The target is a DUF3168 domain-containing protein from Microbacterium.

Target sequence: MSSSRERLAALIEPMLPEAWRGRIEKYTVRNIGTLSQPAVFIDYTTMSHEQMPAGALIDGHEIALVSHLTDYAKAEDDLDPTARTLVRGLDTSVEVAWSRAEKRGVGDYLAWIITVQLISTEEQE

Starting minibinder sequence: SPVVFYFEDADEAAEKVKEIIEYAAERRRGVVAVVAPGKVEIYVGPELDEPEEVFELPIPDRDKAEIGAVTALLARKQGLKLEVVNA

Here is the predicted structure of the unmutated complex.
């Protein structure tokens, strides 16, 4: 049984350019350190059952797309198309929804933070 | 009166739900998802208490929570009025 963070990582990996697939972190990271390549961080942040069938939850996550580039124009050119492609890919899935993408700093780097919800269900009898 | 759809598996049912929700969104309708033994029913109408169409999706009980949740998620993605009923 795959966790929601594992399922999300697997879902988004083919939606990312190859350069972004080298580092996908599925667990919360307090300090991202120095980056030598683009990195993706997944943080599992919420659980909700509002307007859900019995036995179903919505698992909320934040995906951080973080550019390792320190030149801001180059970082934005790396980031913006990647984020747009990712959210368009998420729109094709029936198991996931994104609600917001926000650009912000993460450590010394520029990032897109994308709020994403996944369905999870209990095993049925 | 209900439009009934049959499926080989939950993935096919989820794809049909996507079609139903897109249909409802194009017509700016509300959605009531009724999760019941052996099926999910999707009511589509101008208000949550004024259904015009009913789509019935017979499915095994082990899959009904998933299909109901997909219905709810997709309705929310489209900004539709939504109610979920556990029958």
């Amino acid at each position: 049984m795959s966790s929601s963070r594992e399922r999300l990582a697997a879902l988004i990996e083919p939606m990312l350019p190859e350069a972004w697939r080298g580092r996908i972190e599925k667990y919360t990271v307090r300090n991202i350190g120095t980056l030598s390549q683009p990195a993706v961080f997944i943080d599992y942040t919420t659980m909700s059952h509002e307007q859900m069938p019995a036995g179903a939850l919505i698992d909320g996550h934040e995906i951080a797309l973080v550019s390792h580039l320190t030149d801001y124009a180059k970082a934005e050119d790396d980031l913006d198309p990647t984020a747009r492609t990712l959210v368009r890919g998420l729109d094709t899935s029936v198991e996931v929804a994104w609600s917001r993408a926000e650009k912000r700093g993460v450590g010394d780097y520029l990032a897109w933070i994308i709020t994403v919800q996944l369905i999870s269900t209990e095993e049925q009898e | 009166s209900p439009v009934v759809f049959y499926f080989e598996d939950a993935d096919e049912a989820a794809e049909k739900v996507k079609e139903i929700i897109e249909y409802a969104a194009e017509r700016r309708r509300g959605v009531v998802a009724v999760v019941a033994p052996g099926k999910v029913e999707i009511y589509v109408g101008p208000e949550l208490d004024e259904p015009e169409e009913v789509f019935e999706l017979p499915i095994p009980d082990r899959d009904k929570a998933e299909i109901g949740a997909v219905t709810a998620l997709l309705a929310r993605k489209q900004g539709l009025k939504l109610e979920v009923v556990n029958a």

All structures and binding effects described here are computed predictions, and none has been measured in an experiment.

Is the binder mutation A69I predicted to gain affinity? No, modelled affinity drops sharply, and the starting design remains the current lead. Ala69, in the binder's second helix, rests against the target's Pro53 and Ile119. With isoleucine there, the binder has no reliable placement on the target. Although the surroundings are hydrophobic, the space probably fits a methyl group and little more.

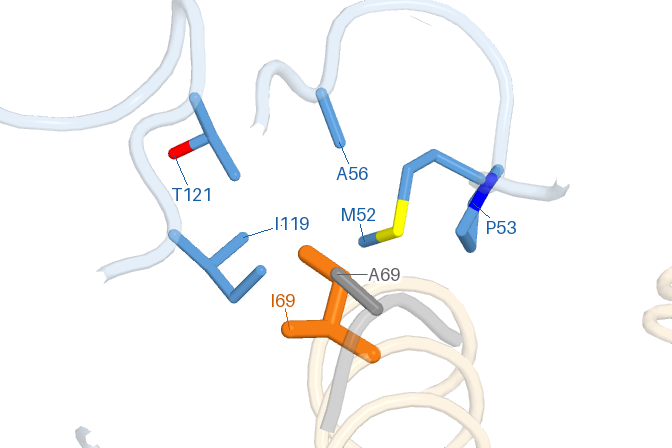
A69I is shown with target Met52, Pro53, Ala56 and Ile119, with the old side chain in gray, the new one in orange and target residues in blue. Here and below, any dashes link polar atoms that lie close in one sampled model; the description keeps to bonds found in a majority of the models.

What is the predicted binding outcome of E66Y together with L74E? An improvement, and both mutations enter the current lead. In the second helix, binder Glu66 lies near target Glu95, pairing like charges. Tyrosine removes that repulsion, hydrogen-bonds to Glu95 and lies against both it and target Ile119. Binder position 74 only grazes the target near Val94 with either side chain. Elsewhere, binder Val70 shifts from target Ile119 to Val94, and binder Arg76 meets target Ile58. The tyrosine is the likelier source of the gain, but this round does not isolate it.

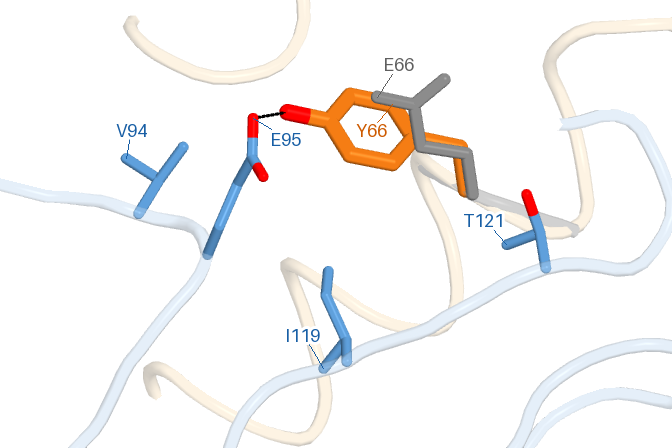
E66Y is shown with target Val94, Glu95, Ile119 and Thr121.

If we make A69L, do we lose affinity? Yes, predicted affinity falls steeply, and the current lead stays. Alanine's fit against target Pro53 and Ile119 gives way to an uncertain binding arrangement. Leucine suits helices better than isoleucine does, so their shared result points to size as the problem.

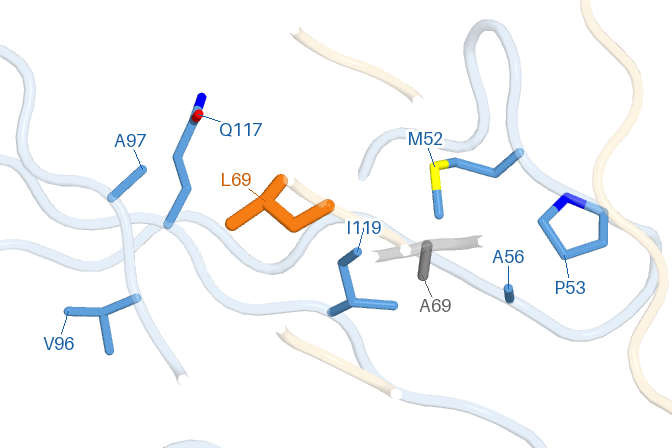
A69L is shown with target Met52, Pro53, Ala56 and Ile119.

Would swapping the current lead for the variant with E15M and A69L improve our hit? No, it is a large predicted setback, and neither mutation is kept. Glu15, in the binder's first helix, only brushes target Val94, whereas Ala69 sits against target Pro53 and Ile119. The variant cannot be placed with confidence. A69L has that effect alone, so we learn little about the methionine.

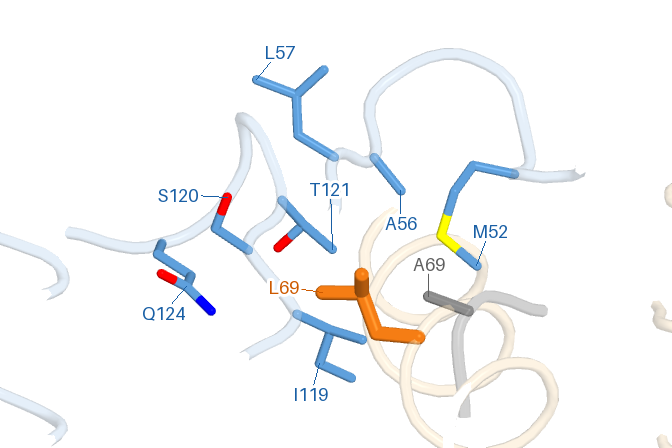
A69L is shown with target Met52, Ala56, Ile119 and Thr121, with the variant laid onto the earlier design's pose.

What is the verdict on V54E with L73N? Strongly detrimental in the prediction, so the pair is dropped. Val54, in the binder's fourth strand, has no consistent contact with the target. Leu73, in its second helix, nestles against target Glu95, Val96, Ala97 and Ile119. The variant yields no dependable complex. A short polar amide on this largely hydrophobic patch is a plausible cause, though the new glutamate may contribute.

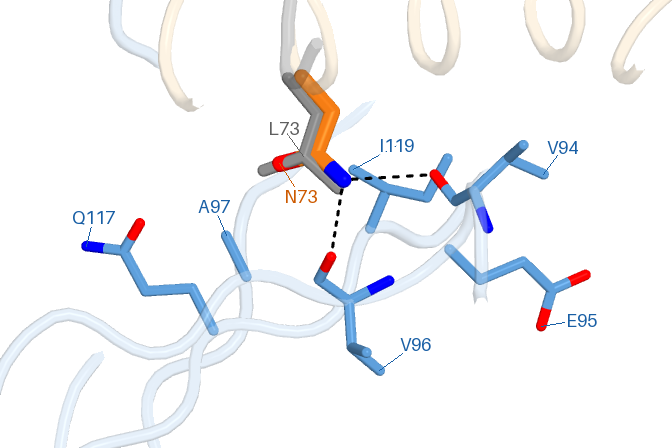
L73N is shown with target Glu95, Val96, Ala97 and Ile119.

Do V35L and A65L together make a gain-of-affinity change? No, they reduce predicted affinity and are left behind. Position 35, in the binder's second strand, touches target Pro53 as either valine or leucine. In the second helix, Leu65 turns alanine's glancing contacts into packing against target Pro53, Gly55 and Thr121. However, binder Val84 leaves target Gln51, and binder Asn86 loses both its contact with Pro53 and its hydrogen bond to the backbone of target Ala54. The added bulk may push the binder's fifth strand away from this target loop.

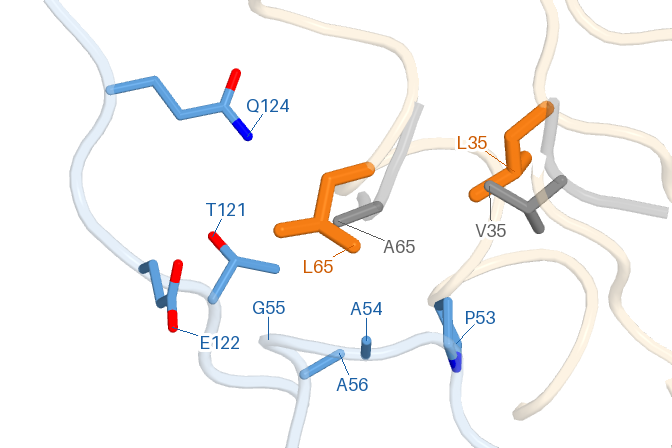
A65L and V35L are shown with target Pro53, Ala54, Gly55 and Thr121.

What binding outcome is expected from L73I with N86M? A large reduction, which leaves the current lead in place. Binder Leu73 covers the patch around target Val96, Ala97 and Ile119, while Asn86, in the fifth strand, hydrogen-bonds to the backbone of target Ala54. No trustworthy placement emerges once both are changed. Isoleucine branches closer to the backbone than leucine, and methionine lacks asparagine's hydrogen-bonding amide, so either could be responsible.

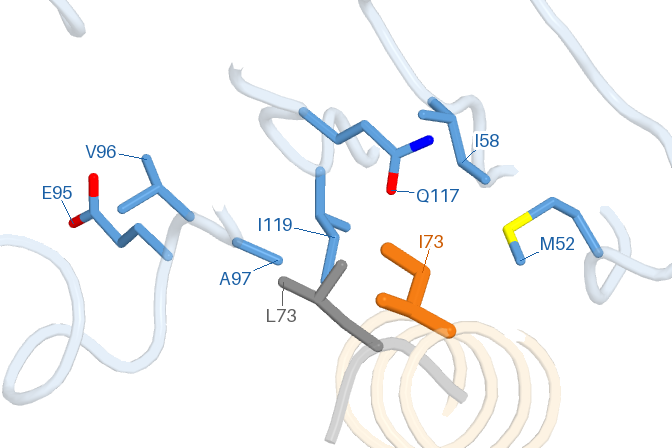
L73I is shown with target Ile58, Val96, Ala97 and Ile119.

If we make K77E, do we lose affinity? Yes, computed affinity falls, and lysine stays. From the binder's second helix, Lys77 hydrogen-bonds to the backbone of target Ser93 and Val96 and leans on Ala97. Glutamate keeps the Ala97 contact, but it cannot donate hydrogen bonds to backbone carbonyls, and it brings a negative charge near target Asp91. Binder Tyr66 also loses its hold on target Glu95. This site appears to prefer a positively charged donor.

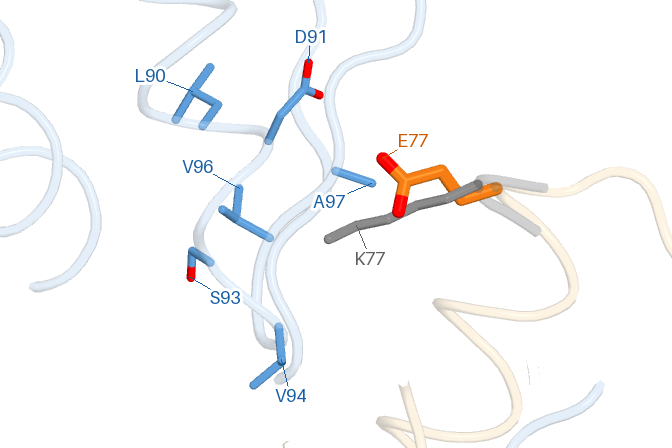
K77E is shown with target Asp91, Ser93, Val96 and Ala97.

Would swapping the current lead for the K18R variant improve our hit? No, it is predicted to be a lateral change, and it is not adopted. Lys18, in the binder's first helix, hydrogen-bonds to the backbone of target Asp91 and touches Val94. Arginine moves both the backbone bond and the packing to target Thr92, apparently an even trade along the same stretch of target.

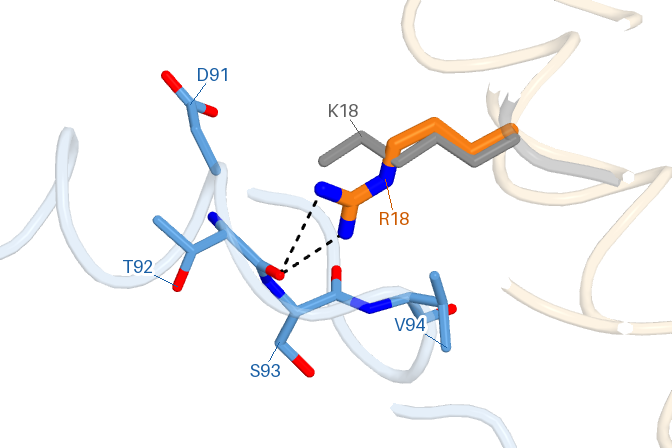
K18R is shown with target Asp91, Thr92, Ser93 and Val94.

What is the verdict on I59V with R76Q? Beneficial for predicted binding, and the pair joins the current lead. Binder position 59 lies in a loop and makes no lasting target contact in either form. Arg76, in the second helix, hydrogen-bonds to the backbone of target Glu50 and lies against Ile58, whereas glutamine only skims target Glu50, Gln51 and Met52. Binder Val70 regains target Ile119, while binder Tyr66 loses its hydrogen bond and packing with target Glu95. These contacts do not readily explain the gain, and neither mutation can be credited alone.

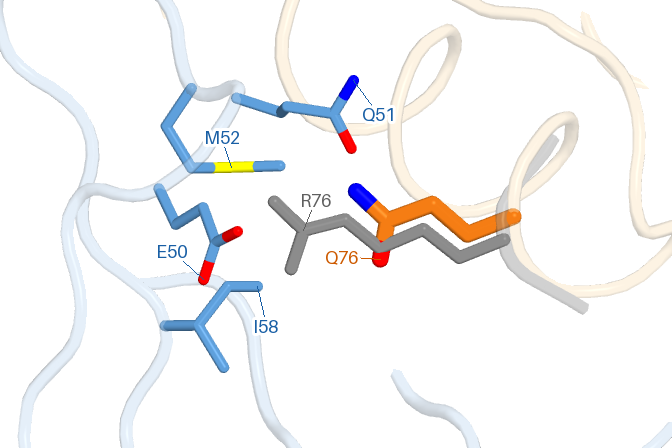
R76Q is shown with target Glu50, Gln51, Met52 and Ile58.

Is K18M with A69V a gain-of-affinity combination? No, it greatly reduces modelled affinity and is discarded. In the current lead, binder Lys18 touches target Val94, and binder Ala69 fits against target Pro53 and Ile119. The variant has no well-defined position on the target. Given the results with isoleucine and leucine, even valine is probably too large at 69, although K18M may share the blame.

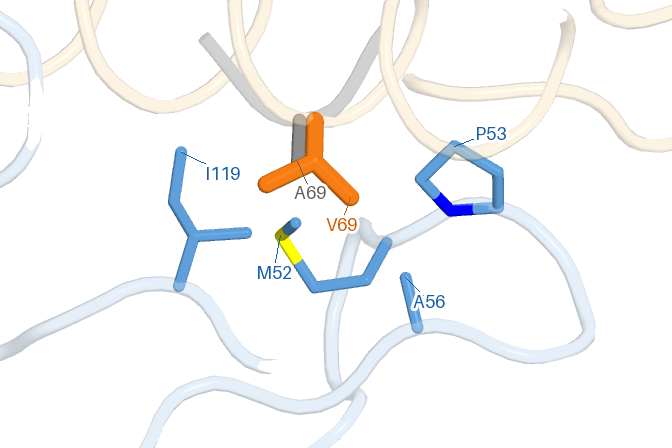
A69V is shown with target Met52, Pro53, Ala56 and Ile119.

What is the binding outcome of V31P with L73N? A large predicted reduction, so the current lead stands. Binder Asn73 hydrogen-bonds to the backbone of target Val94 and Val96 and still touches Ile119, but it gives up leucine's packing against Val96 and Ala97. The polar bonds seem a poor substitute. Binder position 31 stays clear of the target, yet proline could distort the second strand, where Val35 now loses target Pro53. The two effects cannot be separated here.

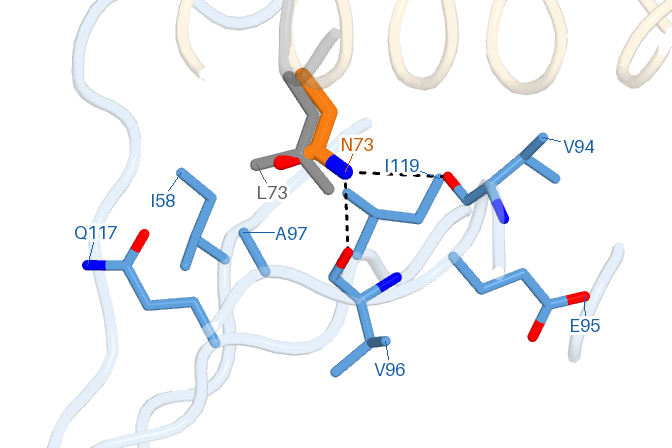
L73N is shown with target Val94, Val96, Ala97 and Ile119.

If we make K77L, do we lose affinity? Yes, predicted affinity falls a long way, and the mutation is rejected. Leucine cannot form lysine's hydrogen bonds to the backbone of target Ser93 and Val96, and it hardly reaches target Ala97 and Gln117. Among other shifts, binder Val70 loses target Val94 and binder Leu73 loses target Val96. Leucine adds no charge repulsion, so the missing hydrogen bonds are a likely common cause of this loss and that of K77E.

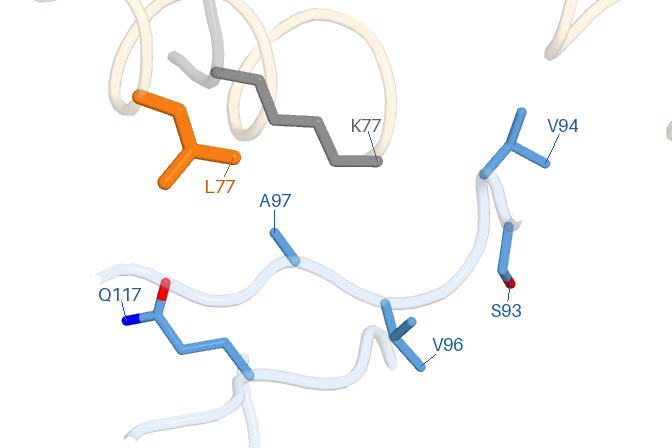
K77L is shown with target Ser93, Val96, Ala97 and Gln117.

Would replacing the current lead with the L73V variant improve our hit? No, the prediction is a setback, and leucine is retained. Valine still meets target Ile119 but no longer packs against Val96 and Ala97. New contacts from binder Ala14 to target Val94 and from binder Tyr66 to target Glu95 evidently do not compensate. This single mutation suggests that position 73 needs reach as well as hydrophobicity.

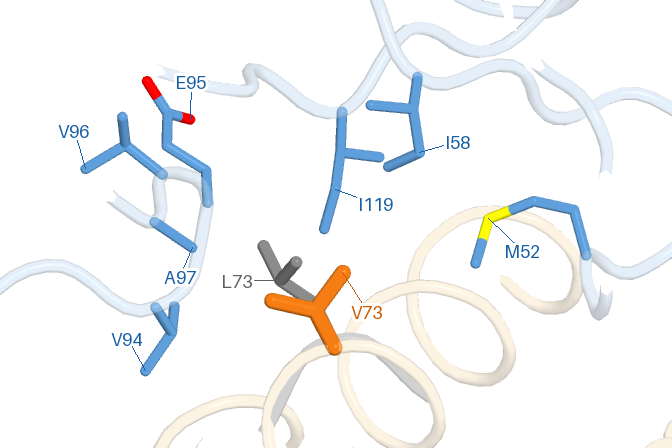
L73V is shown with target Val96, Ala97 and Ile119.

What is the verdict on E15G? Neutral for predicted binding, so the current lead keeps its glutamate. Binder Glu15 has only a marginal contact with target Val94, which glycine gives up, while binder Tyr66 recovers its hydrogen bond and packing with target Glu95. The side chain at 15 seems to matter little to the interface, though glycine generally makes a helix less stable.

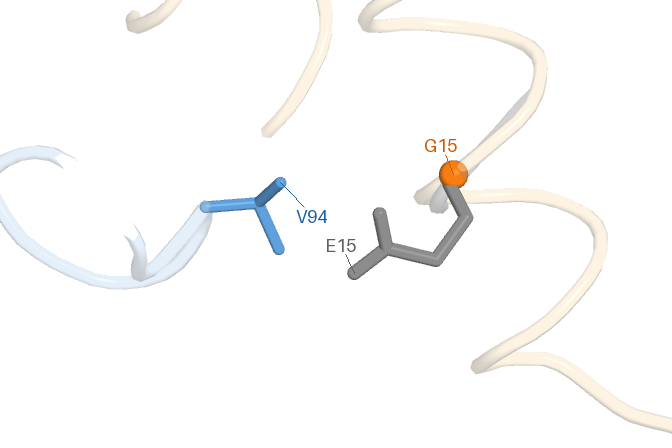
E15G is shown with target Val94.

Do G68F and Q76L together gain affinity? No, computed affinity is much lower, and neither is carried forward. Both sit in the binder's second helix, where Gly68 just brushes target Pro53 and Gln76 skims target Glu50, Gln51 and Met52. The variant gives no convincing bound arrangement. A phenyl ring may find no room where glycine sat, but the effect of leucine at 76 cannot be ruled out.

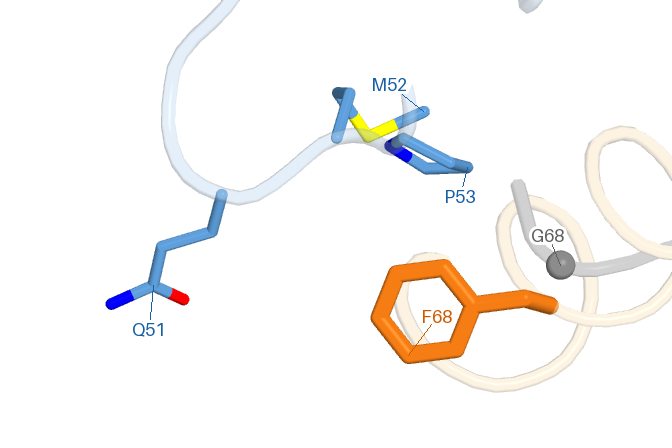
G68F is shown with target Gln51, Met52 and Pro53.

What is the predicted binding outcome of N86D? An improvement, and the variant becomes the current lead. In the binder's fifth strand, aspartate lies against target Pro53 and Ala54 and hydrogen-bonds to the Ala54 backbone, just as asparagine does. The gain belongs to this mutation, but the unchanged contacts do not explain it. One possibility is that a charged carboxylate accepts a backbone hydrogen bond more strongly than a neutral amide.

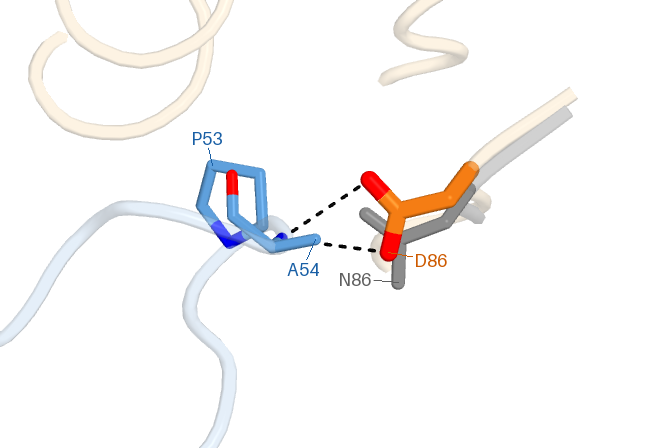
N86D is shown with target Pro53 and Ala54.

The best design overall carries E66Y, L74E, I59V, R76Q and N86D. It is predicted to bind far better than the starting design, and its interface is modelled with confidence.

Final sequence: SPVVFYFEDADEAAEKVKEIIEYAAERRRGVVAVVAPGKVEIYVGPELDEPEEVFELPVPDRDKAYIGAVTALEAQKQGLKLEVVDA

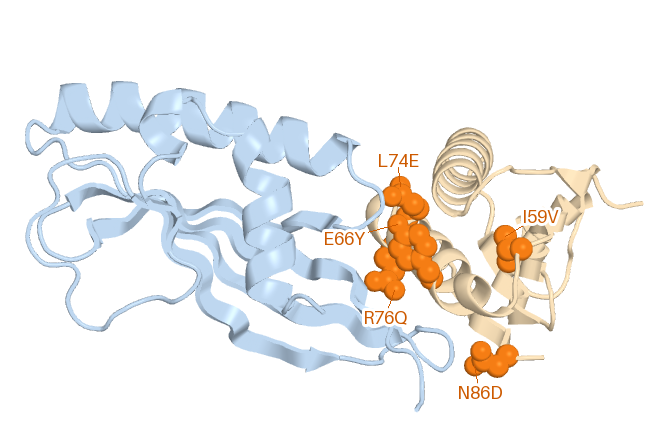
The whole final complex is shown with the target in pale blue, the binder in pale orange and the side chains that differ from the start as orange spheres.

The predictions favor a binder whose second helix fits closely against the target's hydrophobic surface at Pro53, Val94, Val96, Ala97 and Ile119. That means a small alanine at binder position 69, valine at 70 and the reach of leucine at 73. Tyrosine at 66, introduced alongside L74E, covers target Glu95, Ile119 and Thr121 without the original charge repulsion.

Around this core, the favored hydrogen bonds go to the target's backbone. Binder Lys77 bonds to target Ser93 and Val96, and binder position 18 reaches target Asp91 with lysine or Thr92 with arginine about equally well. The target loop from Gln51 to Ala54 is held by the binder's Val35, Leu82, Val84 and Asp86, with Leu82 supplying a backbone hydrogen bond and aspartate preferred over asparagine at 86.

The predictions disfavor larger side chains at binder position 69, a shorter one at 73, and an acidic or hydrophobic replacement for Lys77. With less certainty, because these were tested only in pairs, they also argue against a polar residue or isoleucine at 73, an acid at 66, added bulk at 35, 65 or 68, and proline in the second strand.